Fitting a helical minibinder to a loop-rich site on a putative dehydratase

A surface made largely of loops poses an awkward chemical problem: exposed backbone needs polar partners, nonpolar patches need covering, and charged side chains lie between them. Here the target was a putative pterin-4-alpha-carbinolamine dehydratase from Streptosporangiales, and the binder was a 67-residue helical miniprotein. All structures were modeled, and the effects on binding are estimates that no experiment has tested.

Target sequence: MRHRELLRRPGSGGGVTGPKGRGAPLTDDEVAAALRALPRWSGDRSGLRRTLLLPQENLLAIRRALDQLKITYGRQPQLHDTPDGLTLLVRTVAVSAVTSLDLELARRVDELIDEIGRS

Starting binder: SREEALRRLRRELRREIRHIVEFARLAIDIIRRSGDEEERREARLELIFFIADTLDDMRRKIEEVLQ

Backbone model:
């Protein structure tokens, strides 16, 4: 047994190193599990998406509340206008993936939208 | 013991600082190299948020041990 495994590859994902902890990219399984608790959101490891099909006045109220969330919390989703409404996109650009910070942002966005709908 | 708790706190704080450095390297790389202005702006905002969030977590851990 003389060969060495110098050519062994790191794990199945190809070995790109990134940050650890709260800034770490989530796996496909972790995102799928998290989405079960975020039924208004869809997506995968590359991003979370929620589409709002609401009258313009409701969307304006939501936009103002999201601007306030950026001021008070420090983050807001990316907003994309569509002909039929507004799409919210959440991911961490630095790692091109969903992280646990994105899951927290999605939860806060849901709470904020729910509060607007109750008033 | 208190001595064990302080050693654990020190290790945790060092880990959080390492996480800031790791995240900042990736975010700054995007800020320097991306041709997409929106991508650069988002990376800058994420870096600021990540630092603030991590410092808040560190503060909370310190308070829990030293209260």
């Amino acid at each position: 047994m003389r060969h060495r495994e110098l050519l062994r590859r790191p794990g199945s994902g190809g070995g790109v190193t990134g940050p650890k902890g709260r800034g770490a990219p989530l796996t496909d399984d972790e995102v799928a599990a998290a989405l079960r608790a975020l039924p208004r959101w869809s997506g995968d490891r590359s991003g979370l998406r929620r589409t709002l099909l609401l009258p313009q006045e409701n969307l304006l109220a939501i936009r103002r509340a999201l601007d306030q969330l950026k001021i008070t919390y420090g983050r807001q989703p990316q907003l994309h206008d569509t002909p039929d409404g507004l799409t919210l996109l959440v991911r961490t650009v630095a790692v091109s993936a969903v992280t646990s910070l994105d899951l927290e942002l999605a939860r806060r966005v849901d709470e904020l939208i729910d509060e607007i709908g109750r008033s | 013991s208190r001595e064990e708790a302080l050693r654990r706190l020190r290790r945790e704080l060092r880990r959080e600082i390492r996480h800031i450095v790791e995240f900042a390297r990736l975010a700054i790389d995007i800020i320097r190299r991306s041709g997409d202005e929106e991508e650069r702006r988002e990376a800058r905002l994420e870096l600021i948020f990540f630092i603030a969030d991590t410092l808040d977590d560190m503060r909370r851990k310190i308070e829990e041990v030293l209260q």

In the starting model, the binder's first helix laid H19, F23, L26 and I30 against the target loops around P19 and A94. On its second helix, E46 hydrogen-bonded to the backbone of target V93 and A94, F49 and F50 touched target L101, and D53, T54 and D57 gathered around target R22. Each candidate was built from, and compared with, the best design so far, called the baseline.

The first candidate, E16D+E42I, was predicted to engage the target far less strongly than the baseline did. Binder E16, on the first helix, had only grazed target R22, while E42, on the second, had rested against target V93. The substitutions shortened one acid and replaced the other with a branched hydrocarbon. No reliable bound arrangement emerged, so neither could be singled out as the cause.

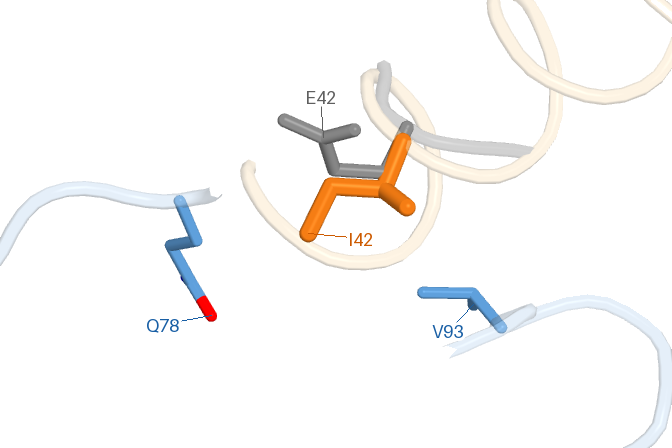
E42I near target Q78 and V93, with the variant laid onto the earlier pose; in the close-ups, old side chains are gray, new ones orange and target residues blue. The close-ups each come from a single predicted structure, whose polar contacts are dashed; the description keeps to bonds found in a majority of the models.

Next came L26W, which greatly diminished predicted binding. The binder's leucine had lain against target P19, but the tryptophan met target H3 and L7, with the binder docked differently. The bulky ring may have been hard to accommodate among its neighbors in this design.

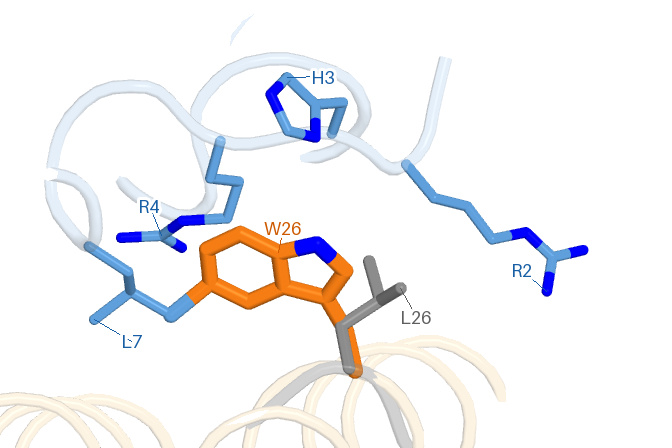
L26W with target R2, H3, R4 and L7, the old binder laid onto the new pose.

All told, E16D+L26F+F49D was expected to bind much more weakly. Besides shortening E16 and enlarging L26, it put an acid in place of binder F49, whose ring had covered target Y73, G74, R75 and L101. Burying a carboxylate there would plausibly be costly, but with three substitutions and no dependable model of the complex, that remained an inference.

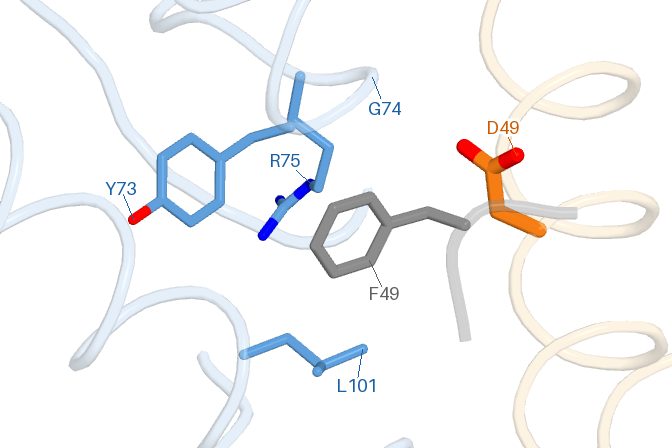
F49D with target Y73, G74, R75 and L101.

With L45E, the binder was predicted to bind better than the baseline. The leucine, on the second helix, had scarcely reached target K70, whereas the glutamate formed a salt bridge with it. Binder R41 also lay near that lysine, so the acid may have eased repulsion between the positive charges. Binder E42 gained a hydrogen bond to target Q78 as well. This candidate became the baseline.

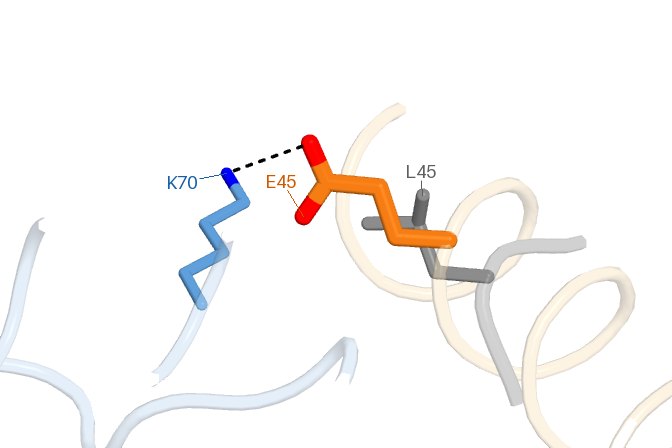
L45E with target K70.

The H19Y+E42G candidate was dropped, with far worse predicted binding. Binder H19 had been brushing target G21, and E42 had been contacting target Q78 and V93. Glycine removed the side chain that made the latter contacts and tends to destabilize helices, while tyrosine added bulk beside a target loop. Either could have mattered, and no trustworthy pose was found to distinguish them.

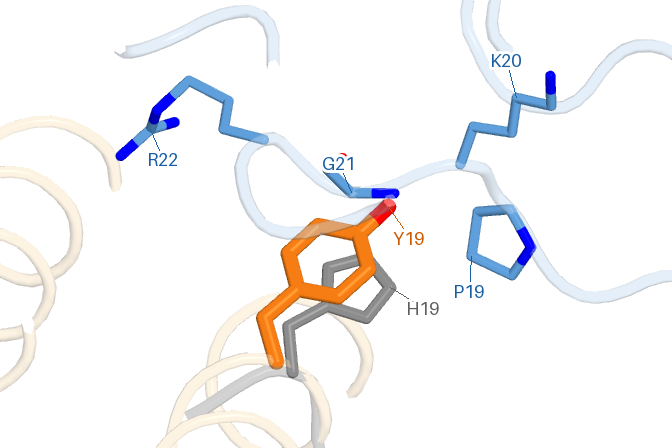
H19Y with target P19, K20, G21 and R22, the variant laid onto the earlier pose.

E46M+D53W was expected to weaken binding sharply. Binder E46 had nestled against target T92 and V93 while hydrogen-bonding to the backbone of V93 and A94, and binder D53 had paired with target R22. Methionine is a poor replacement for a carboxylate that accepts backbone hydrogen bonds, and tryptophan cannot make a salt bridge. The candidate had no convincing placement on the target.

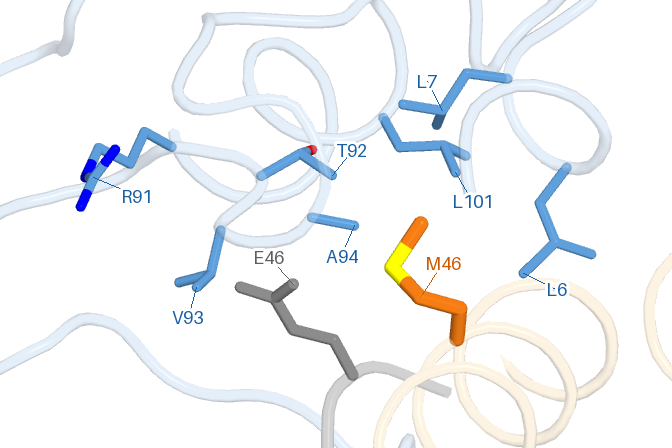
E46M with target L6, L7, R91, T92, V93, A94 and L101.

The R15Y+D53G candidate engaged the modeled target less strongly than the baseline did. Binder position 15 made no lasting contact as either arginine or tyrosine. At position 53, the salt bridge to target R22 dwindled to a faint touch. That loss, perhaps with glycine's cost to the helix, was the likelier explanation, although it was not tested alone.

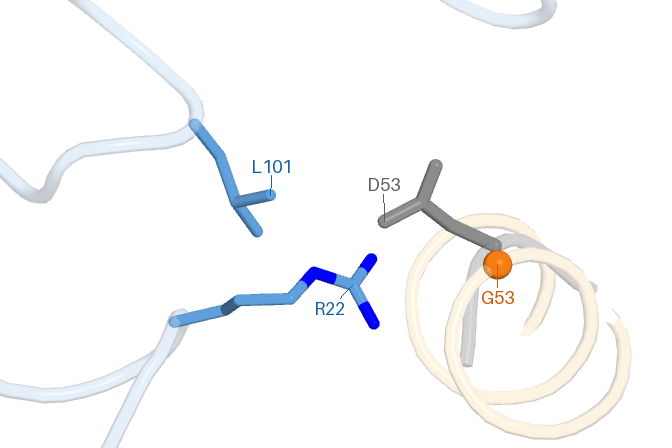
D53G with target R22 and L101.

When E42M was examined, predicted binding was essentially unaffected. Methionine gave up the hydrogen bond to target Q78 but lay against both Q78 and V93. Nonpolar contact apparently made up for the polar one, suggesting that this binder position did not require a charge. The baseline was retained.

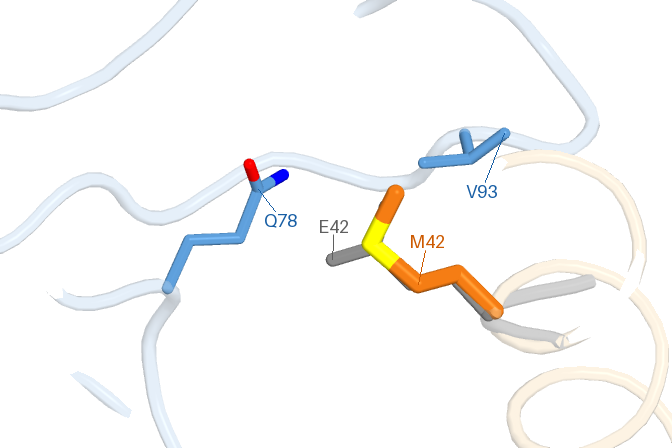
E42M with target Q78 and V93.

Taken together, E45L+E46Q+D53G gave far weaker computed binding. Three acids disappeared from the binder's second helix, along with their links to target K70, the V93 and A94 backbone, and R22. The binder settled elsewhere, with L45 against target R22 and G23, Q46 against target L7, and G53 just reaching target V93. The acids may collectively have helped to orient it.

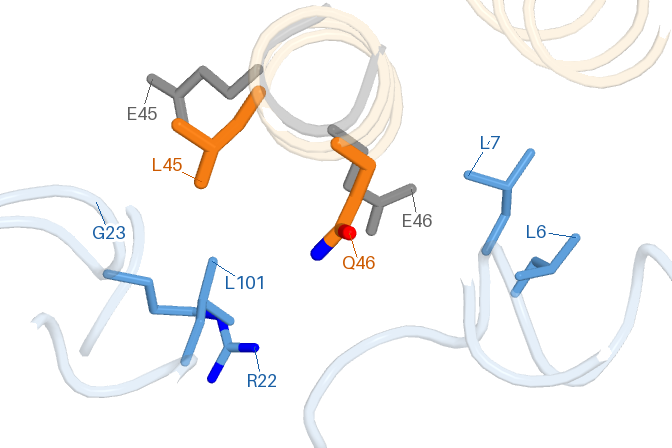
E46Q and E45L with target L6, L7, R22, G23 and L101, the old binder laid onto the new pose.

R15Q+F23L+E39Q likely made a much poorer binder than the baseline, according to the prediction. Binder position 15 still had no steady partner, and position 39 still touched target V93. The visible difference was at binder position 23, where phenylalanine had spanned target G23, T92 and A94, and leucine reached only A94. This suggested that the broad ring bridged the two loops, though the accompanying charge changes could have contributed.

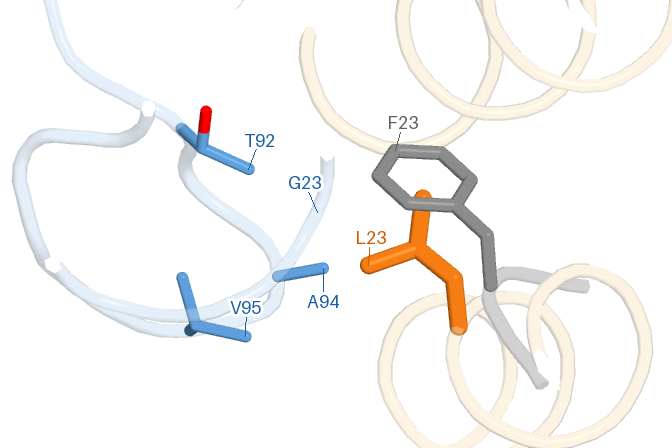
F23L with target G23, T92, A94 and V95.

E46K was set aside, as it was predicted to bind far worse. The binder adopted another pose, in which the lysine merely skimmed target L101 and the hydrogen bonds to the target's V93 and A94 backbone were gone. Backbone NH groups need an acceptor, and lysine offers a positively charged donor. This single substitution pointed directly to the importance of binder E46.

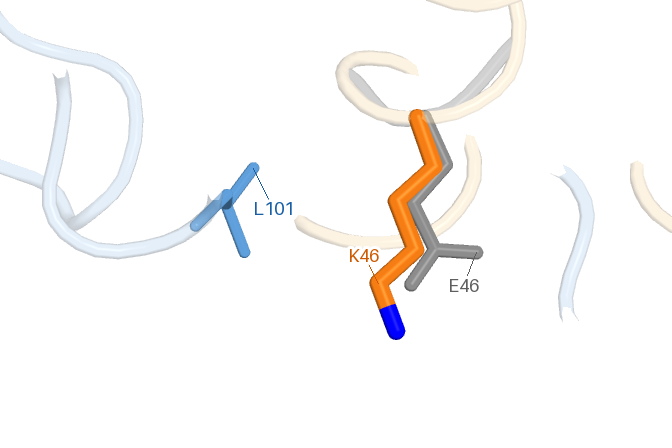
E46K with target L101, the old binder laid onto the new pose.

L26W+I30V was expected to improve binding. In this baseline, binder L26 had made only glancing contact with target A94 and V95, whereas the tryptophan spread across target T17, G18, P19 and V95. One helical turn away, the smaller V30 kept target A94 but released V93, and binder F50 lost contact with target G23. Why did tryptophan fare so differently from before? The valine may have made room, or the E45 salt bridge, absent earlier, may have steadied the pose. These candidates could not separate the possibilities. Both substitutions entered the baseline.

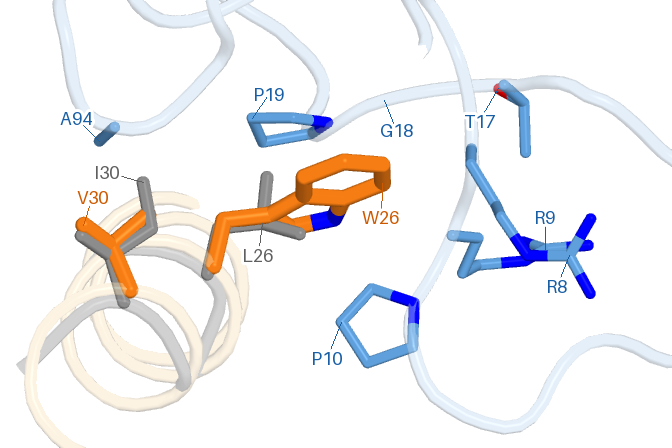
L26W and I30V with target R8, R9, P10, T17, G18, P19 and A94, the old binder laid onto the new pose.

The R14E+E42I+D53Y candidate was computed to engage the target more strongly than the baseline did. Binder Y53 surrendered the salt bridge but lay against target R22, L101 and E104, hydrogen-bonding to E104. A tyrosine suits such mixed surroundings, with a ring for nonpolar surfaces and a hydroxyl for the acid. Binder I42 traded the Q78 hydrogen bond for packing against target Q78 and V93, position 14 had no stable contact before or after, and binder F50 regained target G23. Tyrosine offered the most obvious explanation, but its share was not isolated. All three substitutions were carried forward.

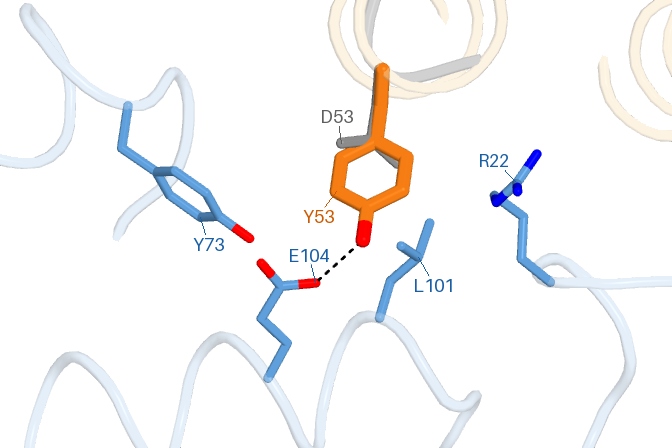
D53Y with target R22, Y73, L101 and E104.

E46H, examined next, severely diminished predicted binding, and no credible complex was obtained. Histidine is shorter than glutamate and lacks its negative charge, so it probably could not reproduce the hydrogen bonds to the backbone of target V93 and A94.

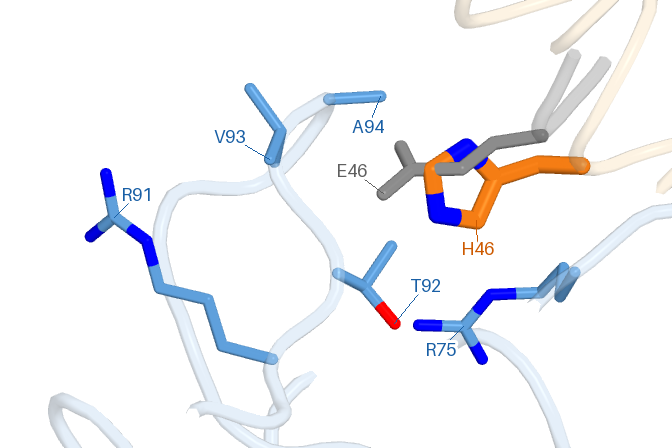
E46H with target R75, R91, T92, V93 and A94.

Overall, E39D was expected to bind no differently. Either acid at this position on the binder's second helix touched target V93, so side-chain length seemed to matter little. The baseline kept E39.

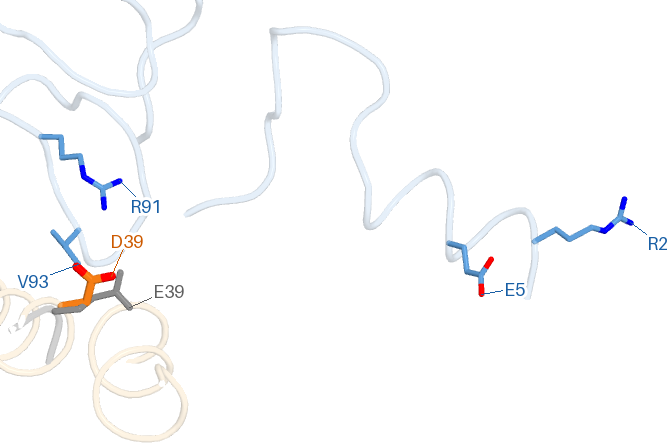
E39D with target R2, E5, R91 and V93.

For E46G+F49V+Y53R, the prediction was a far poorer binder than the baseline, with no well-defined pose. Glycine removed the binder's acceptor for the target backbone, valine shrank the cover over target Y73, G74, R75 and L101, and arginine replaced the tyrosine beside target R22 and E104. Arginine might pair with E104, but it could also repel R22. The individual costs could not be untangled.

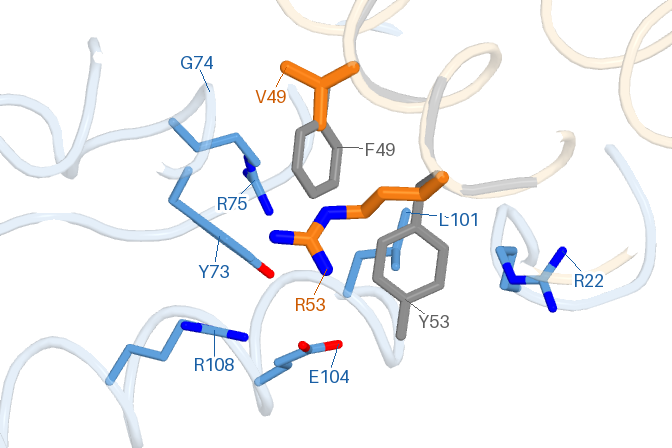
Y53R and F49V with target R22, Y73, G74, R75, L101, E104 and R108, the variant laid onto the earlier pose.

The best design overall therefore carried R14E+L26W+I30V+E42I+E45 in place of leucine+D53Y. It was predicted to bind far better than the starting design, and its interface was modeled with confidence.

Final binder: SREEALRRLRRELEREIRHIVEFARWAIDVIRRSGDEEERRIAREELIFFIAYTLDDMRRKIEEVLQ

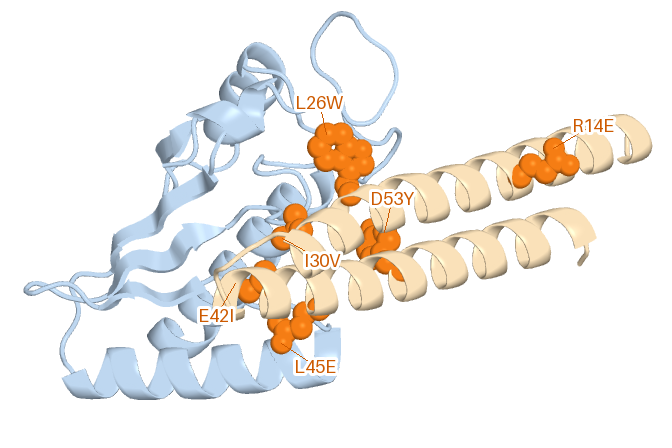
The final complex, with the target pale blue, the binder pale orange and side chains that differ from the start as orange spheres.

The predictions favored, above all, glutamate at binder position 46, hydrogen-bonded to the backbone of target V93 and A94. Every candidate that replaced it fared far worse, including those with lysine or histidine alone. They also favored an acid at binder position 45 for target K70. Target R22 was met by binder E16, T54 and D57 in the final model.

Around these polar anchors, the models favored aromatic side chains on the binder: F23 between the target loops, F49 and F50 over target L101, W26 along target T17 to P19 when accompanied by V30 and E45, and Y53 reaching target E104. Support for these came from contacts and combined substitutions, so it was less direct. Binder position 42 tolerated glutamate, methionine or, in the final setting, isoleucine, and position 39 took either acid. The predictions argued against replacing E46, shrinking F23 or F49, introducing glycine at the interface, or adding bulk at position 26 without regard to its surroundings.